The target is large ribosomal subunit protein eL31 from the TACK group.

Target sequence: MSAERVEAFRFRIGRLVRAKYPHKKRAARTVKLIREFVKRRIKLPEDAEIVVHPTLNEFIWSRGAKNPPRTVDVVVKVFKRKEKVRVDEREEEVERLRAVIYLAE

Starting nanobody, numbered sequentially along its chain: EVQLVESGGGLVQPGGSLTLSCAASGFTFSSYDMAWYRQAPGKKRELVAFILTDGNTAYMDSVKGRFTISRDNAKNSVYLQMNSLRAEDTAVYYCAALDDRTKRYSWGQGTLVTVSS

Structure prediction before any mutation:
Amino acid sequence: MSAERVEAFRFRIGRLVRAKYPHKKRAARTVKLIREFVKRRIKLPEDAEIVVHPTLNEFIWSRGAKNPPRTVDVVVKVFKRKEKVRVDEREEEVERLRAVIYLAE
Amino acid sequence: EVQLVESGGGLVQPGGSLTLSCAASGFTFSSYDMAWYRQAPGKKRELVAFILTDGNTAYMDSVKGRFTISRDNAKNSVYLQMNSLRAEDTAVYYCAALDDRTKRYSWGQGTLVTVSS
């Protein structure tokens, strides 16, 4: 499956995260915020799937829950996927977007 | 074994232009996403531009509209056209190849670009 679209972002969120969240929740909130920012920045449909790739998650957690990176660079690859959904009494295939967020090393 | 060799760096005045090249060998070039990264003195290496196997591109905001990444799969090469250069573009520029299976980068040795009057 090949990506149809790619985007690159720098998120400078260390100040926001540290101002708003308890120490133990900072890495988790950083992951959530990046998902939300990507969704907003690339204007994906409401039903699009947003996935954080394990390498990005590992990077954000690499210094523990309390000390996530202050700046995170990412590459977002967007794929078209066919998914089976139930429409009334039968199963149909629909085309939905899946965005995968990778760490830009 | 993946080998990436950058060339084309040099001294250029602000507002000037420069084209970087990266010759790739030791892998199936057309199957790899490619990128340019840069590292300024005292700073962390940062992404500049990214190109997918099918030619779709992405740019960090700092270079968008000024830099163009391209690839030539027949020549196993990736390029970075840099226009409207600024002092803050001074850095060592690295070509990178992303292995789609492992999601690991392979890196070149870098080429120095200096933007100065």

All structures and binding outcomes here are computed predictions, and none has been measured in an experiment.

## Mutant 1: L52Q

The starting nanobody is the first reference. Its L52, in CDR2, rests against target A3, V6 and K77. What is the likely effect of L52Q?

Result: Likely a large loss in binding. Of those partners, glutamine keeps only V6. A polar amide probably suits this patch of nonpolar atoms less well than leucine does.

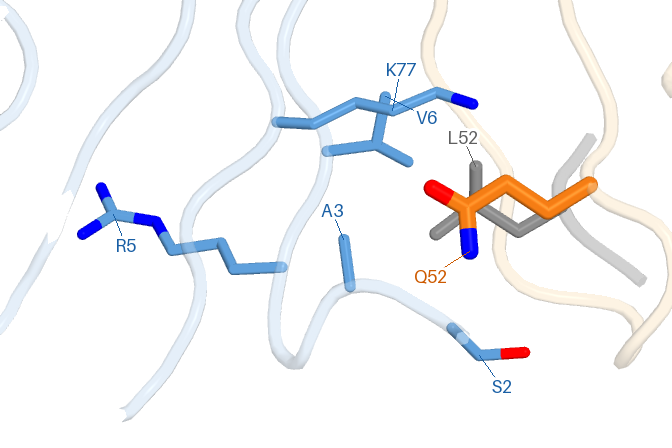
L52Q, with the old side chain in gray, the new one in orange, and target residues including A3, V6 and K77 in blue. Throughout, dashed lines are the polar contacts of just the one model drawn; the discussion ignores those that don't recur across predictions.

## Mutant 2: A58V

Binder A58, in CDR2, lies against V6, E7 and A8 on a target strand. Would A58V make a stronger or a weaker candidate?

Result: Much weaker, the prediction suggests. No reliable bound arrangement emerges. Alanine may sit so close to the strand that a branched side chain cannot fit.

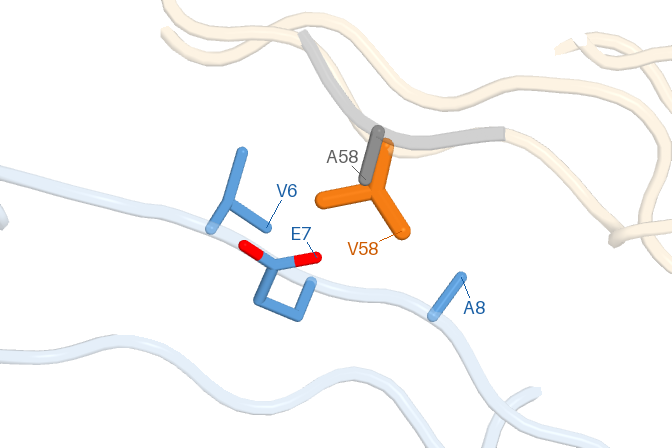
A58V laid onto the reference pose, beside target V6, E7 and A8.

## Mutant 3: N56D

Binder N56, in CDR2, hydrogen-bonds to the backbone of target E4. Claim: the N56D mutant and the reference bind about equally. True or false?

Result: False; the mutant is predicted to bind far worse, and its placement is uncertain. Aspartate cannot donate a hydrogen bond as asparagine can, and it brings negative charge near an acidic target residue. Either could explain the loss.

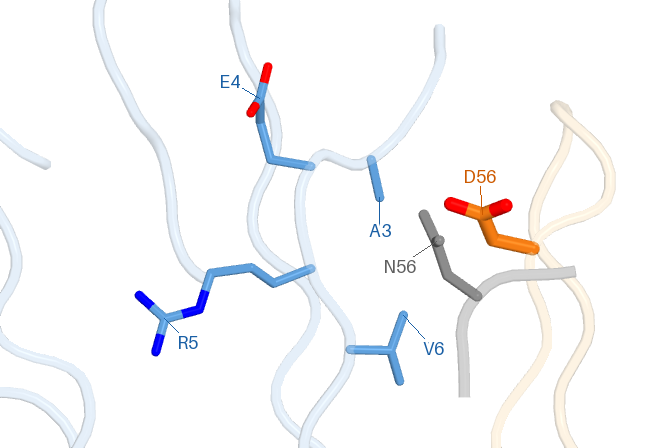
N56D with target A3, E4, R5 and V6.

## Mutant 4: D33A

Binder D33, in CDR1, forms a salt bridge with target K77. True or false: with D33A, the nanobody no longer binds as well as the reference.

Result: True, predicted binding is much poorer. The complex cannot be modelled with confidence. Alanine has no charge to offer the lysine, which suggests that the salt bridge is an important anchor.

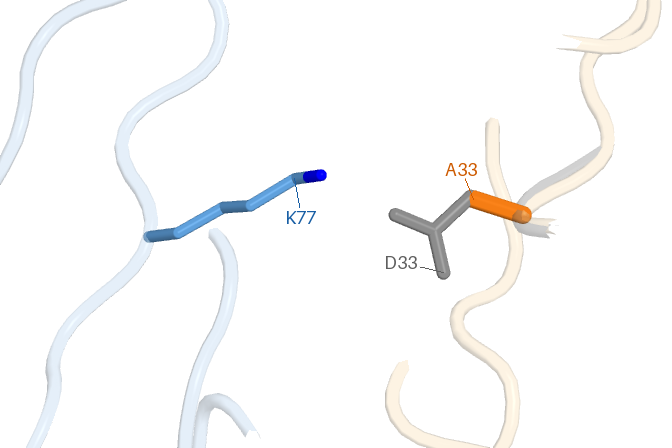
D33A laid onto the reference pose, beside target K77.

## Mutant 5: K103N

Binder K103, in CDR3, touches target H53 and Y102. What is the expected effect of K103N on binding?

Result: It is expected to enhance binding, and this mutant becomes the reference. Asparagine keeps both contacts and adds a hydrogen bond to target T55. Elsewhere, binder L52 reaches target R5, while binder D61 loses its salt bridge to target R41. The new bond and the removal of a positive charge may both help.

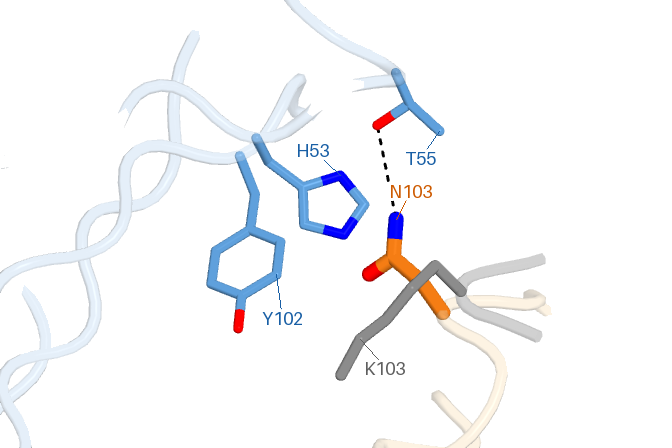
K103N with target H53, T55 and Y102.

## Mutant 6: N103R

Binder N103 now touches target H53 and Y102 and hydrogen-bonds to T55. Is binding lost with N103R?

Result: Yes, predicted binding declines. Arginine still meets both rings, but gives up the hydrogen bond and places its positive charge near target K77. Since lysine also trails asparagine, this site seems to prefer a short, neutral, polar side chain.

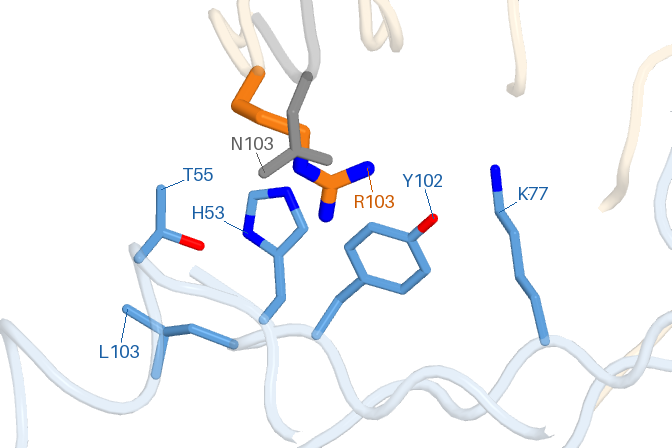
N103R with target H53, T55, K77 and Y102.

## Mutant 7: L52A

In the reference, binder L52 contacts target A3, R5, V6 and K77. What is the likely effect of L52A?

Result: Likely a loss in binding. Alanine only grazes target V6. Binder F50, D54 and N56 pick up contacts nearby, but these apparently cannot replace the packing of the larger leucine.

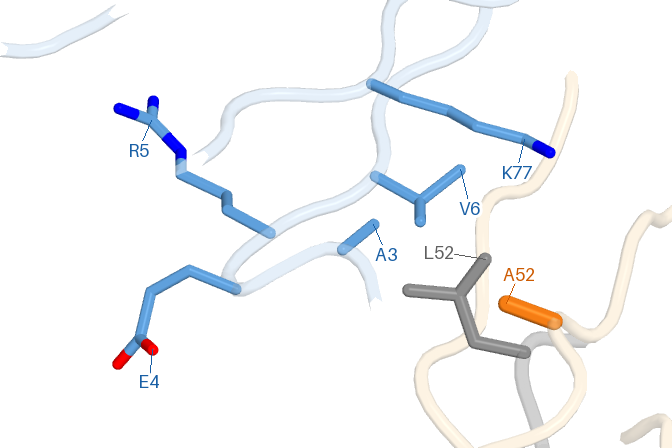
L52A with target A3, R5, V6 and K77.

## Mutant 8: L52V

L52V shortens the same leucine, which spans target A3, R5, V6 and K77, by one carbon. Is the mutant a stronger or a weaker candidate?

Result: Neither; it is predicted to be about equivalent, and the reference keeps leucine. Valine contacts only target V6, while binder N56 gains a hydrogen bond to the backbone of target A3. Solid nonpolar contact with V6 may be most of what this position needs.

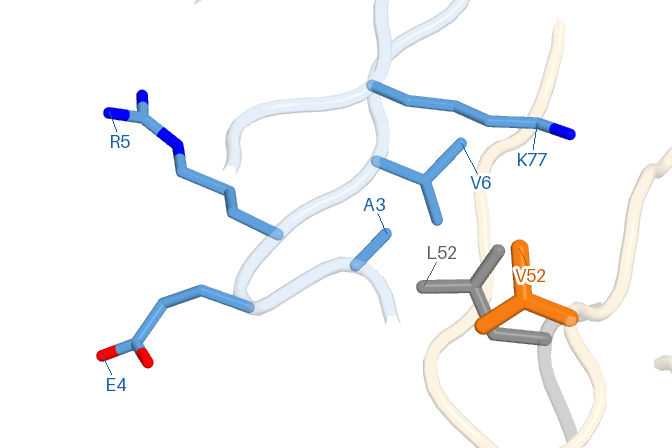
L52V with target A3, R5, V6 and K77.

## Mutant 9: L52E

L52E puts an acid where the binder's leucine meets target A3, R5, V6 and K77. Claim: mutant and reference bind about equally. True or false?

Result: False; the mutant's computed binding is far worse. Glutamate touches target A3 and V6 and even hydrogen-bonds to the A3 backbone. As with glutamine, the cost of drawing a polar group out of water probably outweighs the contacts it makes.

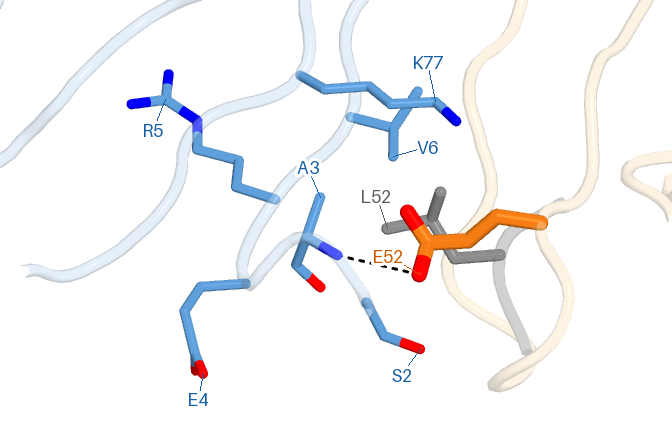
L52E with target S2, A3, V6 and K77.

## Mutant 10: L52W

L52W replaces the leucine lying on target A3, R5, V6 and K77 with an aromatic residue. True or false: the nanobody no longer binds as well as the reference.

Result: True, it is predicted to bind far less well. No dependable model of the complex results. Tryptophan is probably too bulky for a space that accepts leucine or valine.

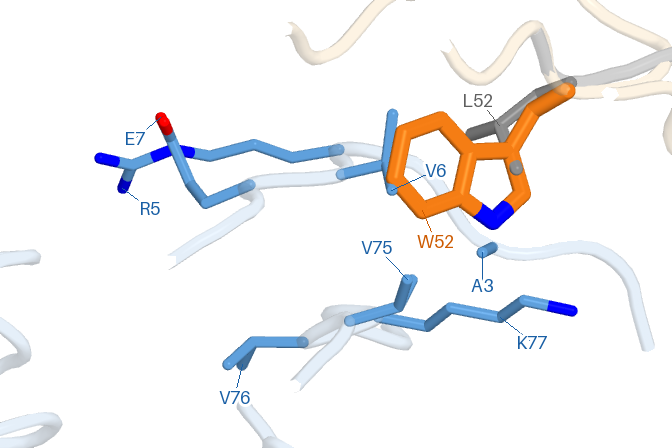
L52W laid onto the reference pose, near target A3, R5, V6, V75 and K77.

## Mutant 11: T57Y

Binder T57, in CDR2, only brushes target V6. In short, what effect is expected from T57Y?

Result: It is expected to diminish binding greatly. Tyrosine makes the same marginal contact, so the contacts do not explain the drop.

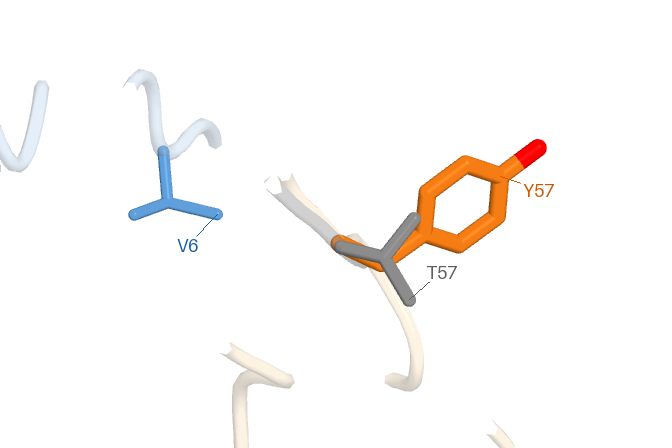
T57Y beside target V6.

## Mutant 12: A58F

Binder A58 sits against the target strand at V6, E7 and A8. Is binding lost with A58F?

Result: Yes, predicted binding falls steeply, and the nanobody has no well-defined position on the target. Both valine and phenylalanine fare badly here, which points to a gap with room for little more than a methyl group.

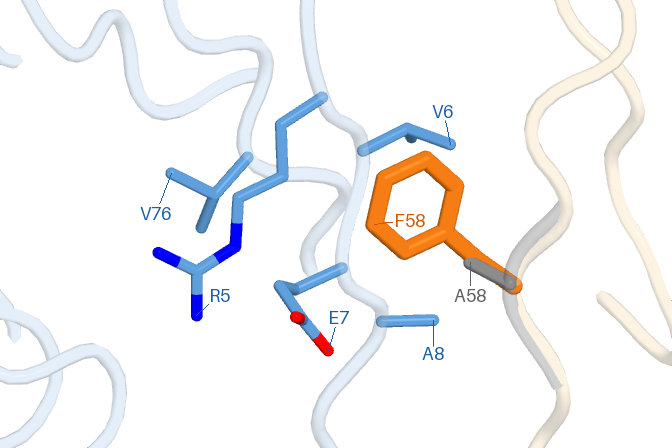
A58F laid onto the reference pose, near target V6, E7 and A8.

## Mutant 13: L98H

Binder L98, in CDR3, makes only glancing contact with target K77. What is the likely effect of L98H?

Result: Likely a gain in binding, so the reference now carries L98H+K103N. Histidine hydrogen-bonds to target K77 and leans on target Y102, while binder D33, F50 and L52 each extend their packing. A ring that can accept a hydrogen bond plausibly suits these neighbours better than leucine does.

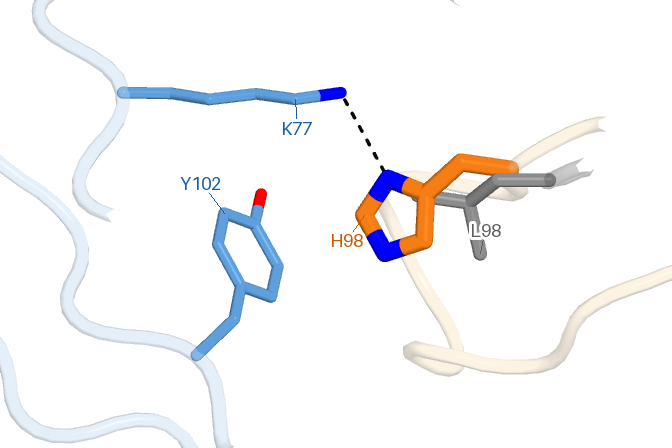
L98H with target K77 and Y102.

## Mutant 14: L52A

With H98 in place, binder L52 touches target A3, E4, R5, V6 and K77. Would L52A make a stronger or a weaker candidate in this setting?

Result: Weaker, according to the prediction. Alanine scarcely reaches target V6 and K77. Binder D33 and F50 also lose their packing against that lysine, and binder H98 loses its hydrogen bond to it. Leucine may therefore help hold neighbouring contacts in place.

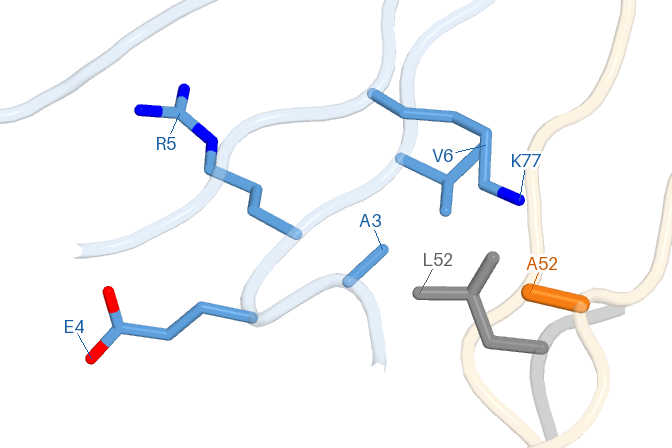
L52A with target A3, E4, R5, V6 and K77.

## Mutant 15: H98P

Binder H98 hydrogen-bonds to target K77 and touches target Y102. Claim: the H98P mutant and the reference bind about equally. True or false?

Result: True, they are predicted to bind about equally, and histidine stays. Proline hardly contacts K77, but binder D100 rearranges its bonding to target Y102, packs against it and gains a backbone hydrogen bond with target H53. These changes may compensate, so the histidine's hydrogen bond does not appear essential.

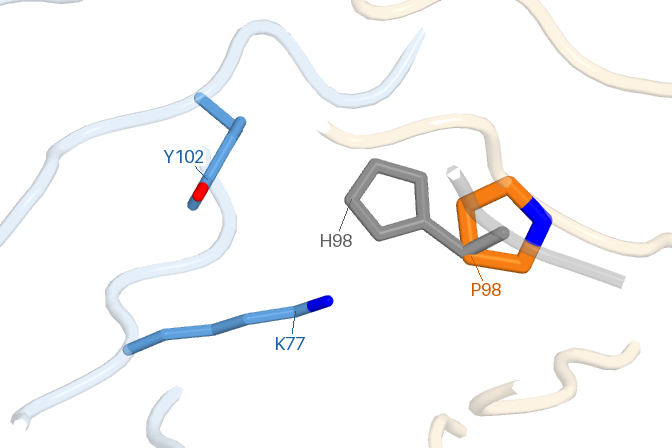
H98P with target K77 and Y102.

## Mutant 16: F50N

Binder F50, in CDR2, covers target V6, V75 and K77. True or false: with F50N, the nanobody no longer binds as well as the reference.

Result: True, modelled binding is much weaker, with no trustworthy bound structure. A small amide is probably a poor substitute for a broad nonpolar ring against the valines and the lysine's hydrocarbon stem.

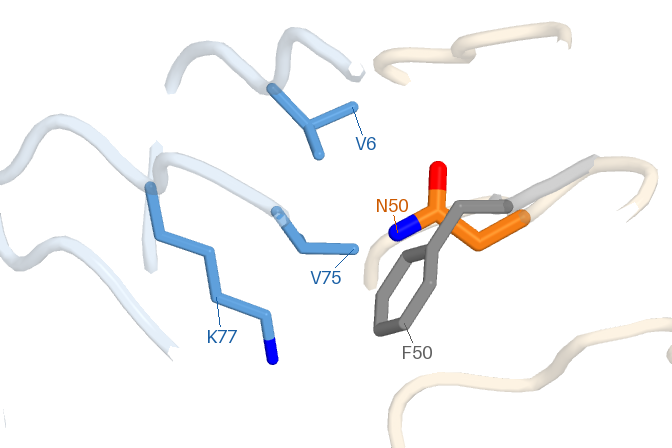
F50N laid onto the reference pose, beside target V6, V75 and K77.

## Mutant 17: T57N

Binder T57 lies just within reach of target V6. What is the expected effect of T57N?

Result: It is expected to have no real effect, and threonine is retained. Asparagine likewise only skims V6. The position seems to tolerate another small polar residue, though not the much larger tyrosine.

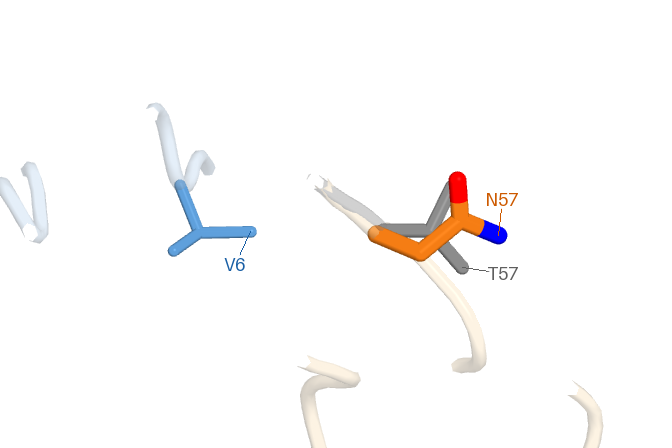
T57N beside target V6.

## Mutant 18: D100V

Binder D100, in CDR3, lies against target K77, forms a salt bridge with it and makes a backbone hydrogen bond to target Y102. Is binding lost with D100V?

Result: Yes, predicted binding drops sharply. Valine still touches K77 but makes neither polar interaction. Binder R101 also loses its backbone hydrogen bond to target H53, and binder N103 its packing against target T55. The aspartate probably both pairs with the lysine and steadies the loop.

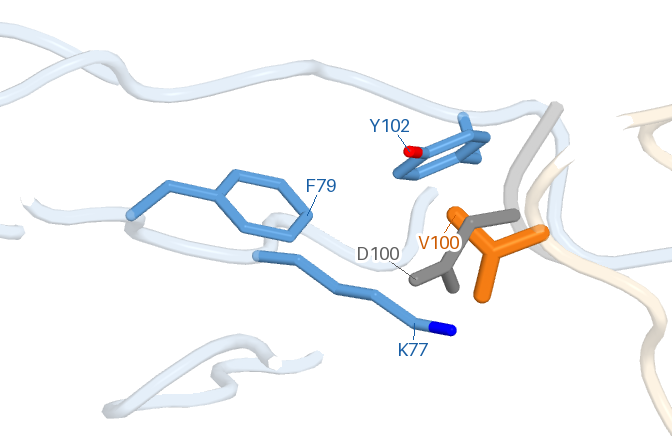
D100V with target K77, F79 and Y102.

## Mutant 19: T102Y

Binder T102, in CDR3, is in faint contact with target H53 and T55. What is the likely effect of T102Y?

Result: Likely no real change, so the reference stands. The new tyrosine touches those residues just as lightly, although binder D100 gains contact with the target's Y102. This side chain probably sits at the rim of the interface, with room to spare.

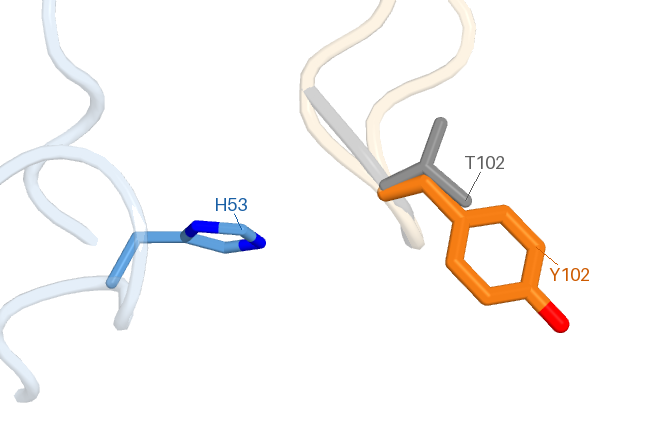
T102Y beside target H53.

## The resulting design

The best design overall is L98H+K103N. It is predicted to bind far better than the starting nanobody, and its interface is modelled with confidence.

Final sequence: EVQLVESGGGLVQPGGSLTLSCAASGFTFSSYDMAWYRQAPGKKRELVAFILTDGNTAYMDSVKGRFTISRDNAKNSVYLQMNSLRAEDTAVYYCAAHDDRTNRYSWGQGTLVTVSS

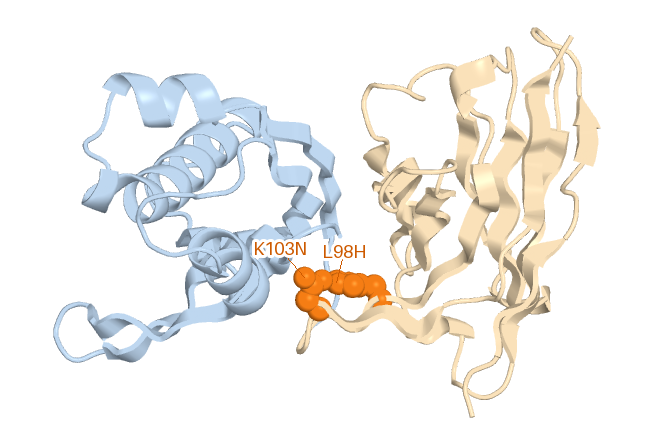
The whole final complex, with the target in pale blue, the binder in pale orange and the L98H+K103N side chains as orange spheres.

## What this target wants from a binder

The predictions favor acidic side chains at binder positions 33 and 100, both paired with target K77. A nonpolar swap at either is very costly.

Around target V6, they favor nonpolar residues of the right size in CDR2: phenylalanine at 50, leucine or valine at 52, and a small alanine at 58. Asparagine at 56 adds a hydrogen bond to the target backbone.

In CDR3, they favor asparagine at 103, within bonding reach of target T55, and histidine or proline over leucine at 98. Binder position 102 accepts threonine or tyrosine. Framework residues Y37, E46, L47 and M60 also contact the target in the model, but no swap tests their importance.

The predictions argue against a small amide at binder position 50, polar, tiny or very bulky residues at 52, aspartate at 56, tyrosine at 57, larger side chains at 58, and long, positively charged ones at 103.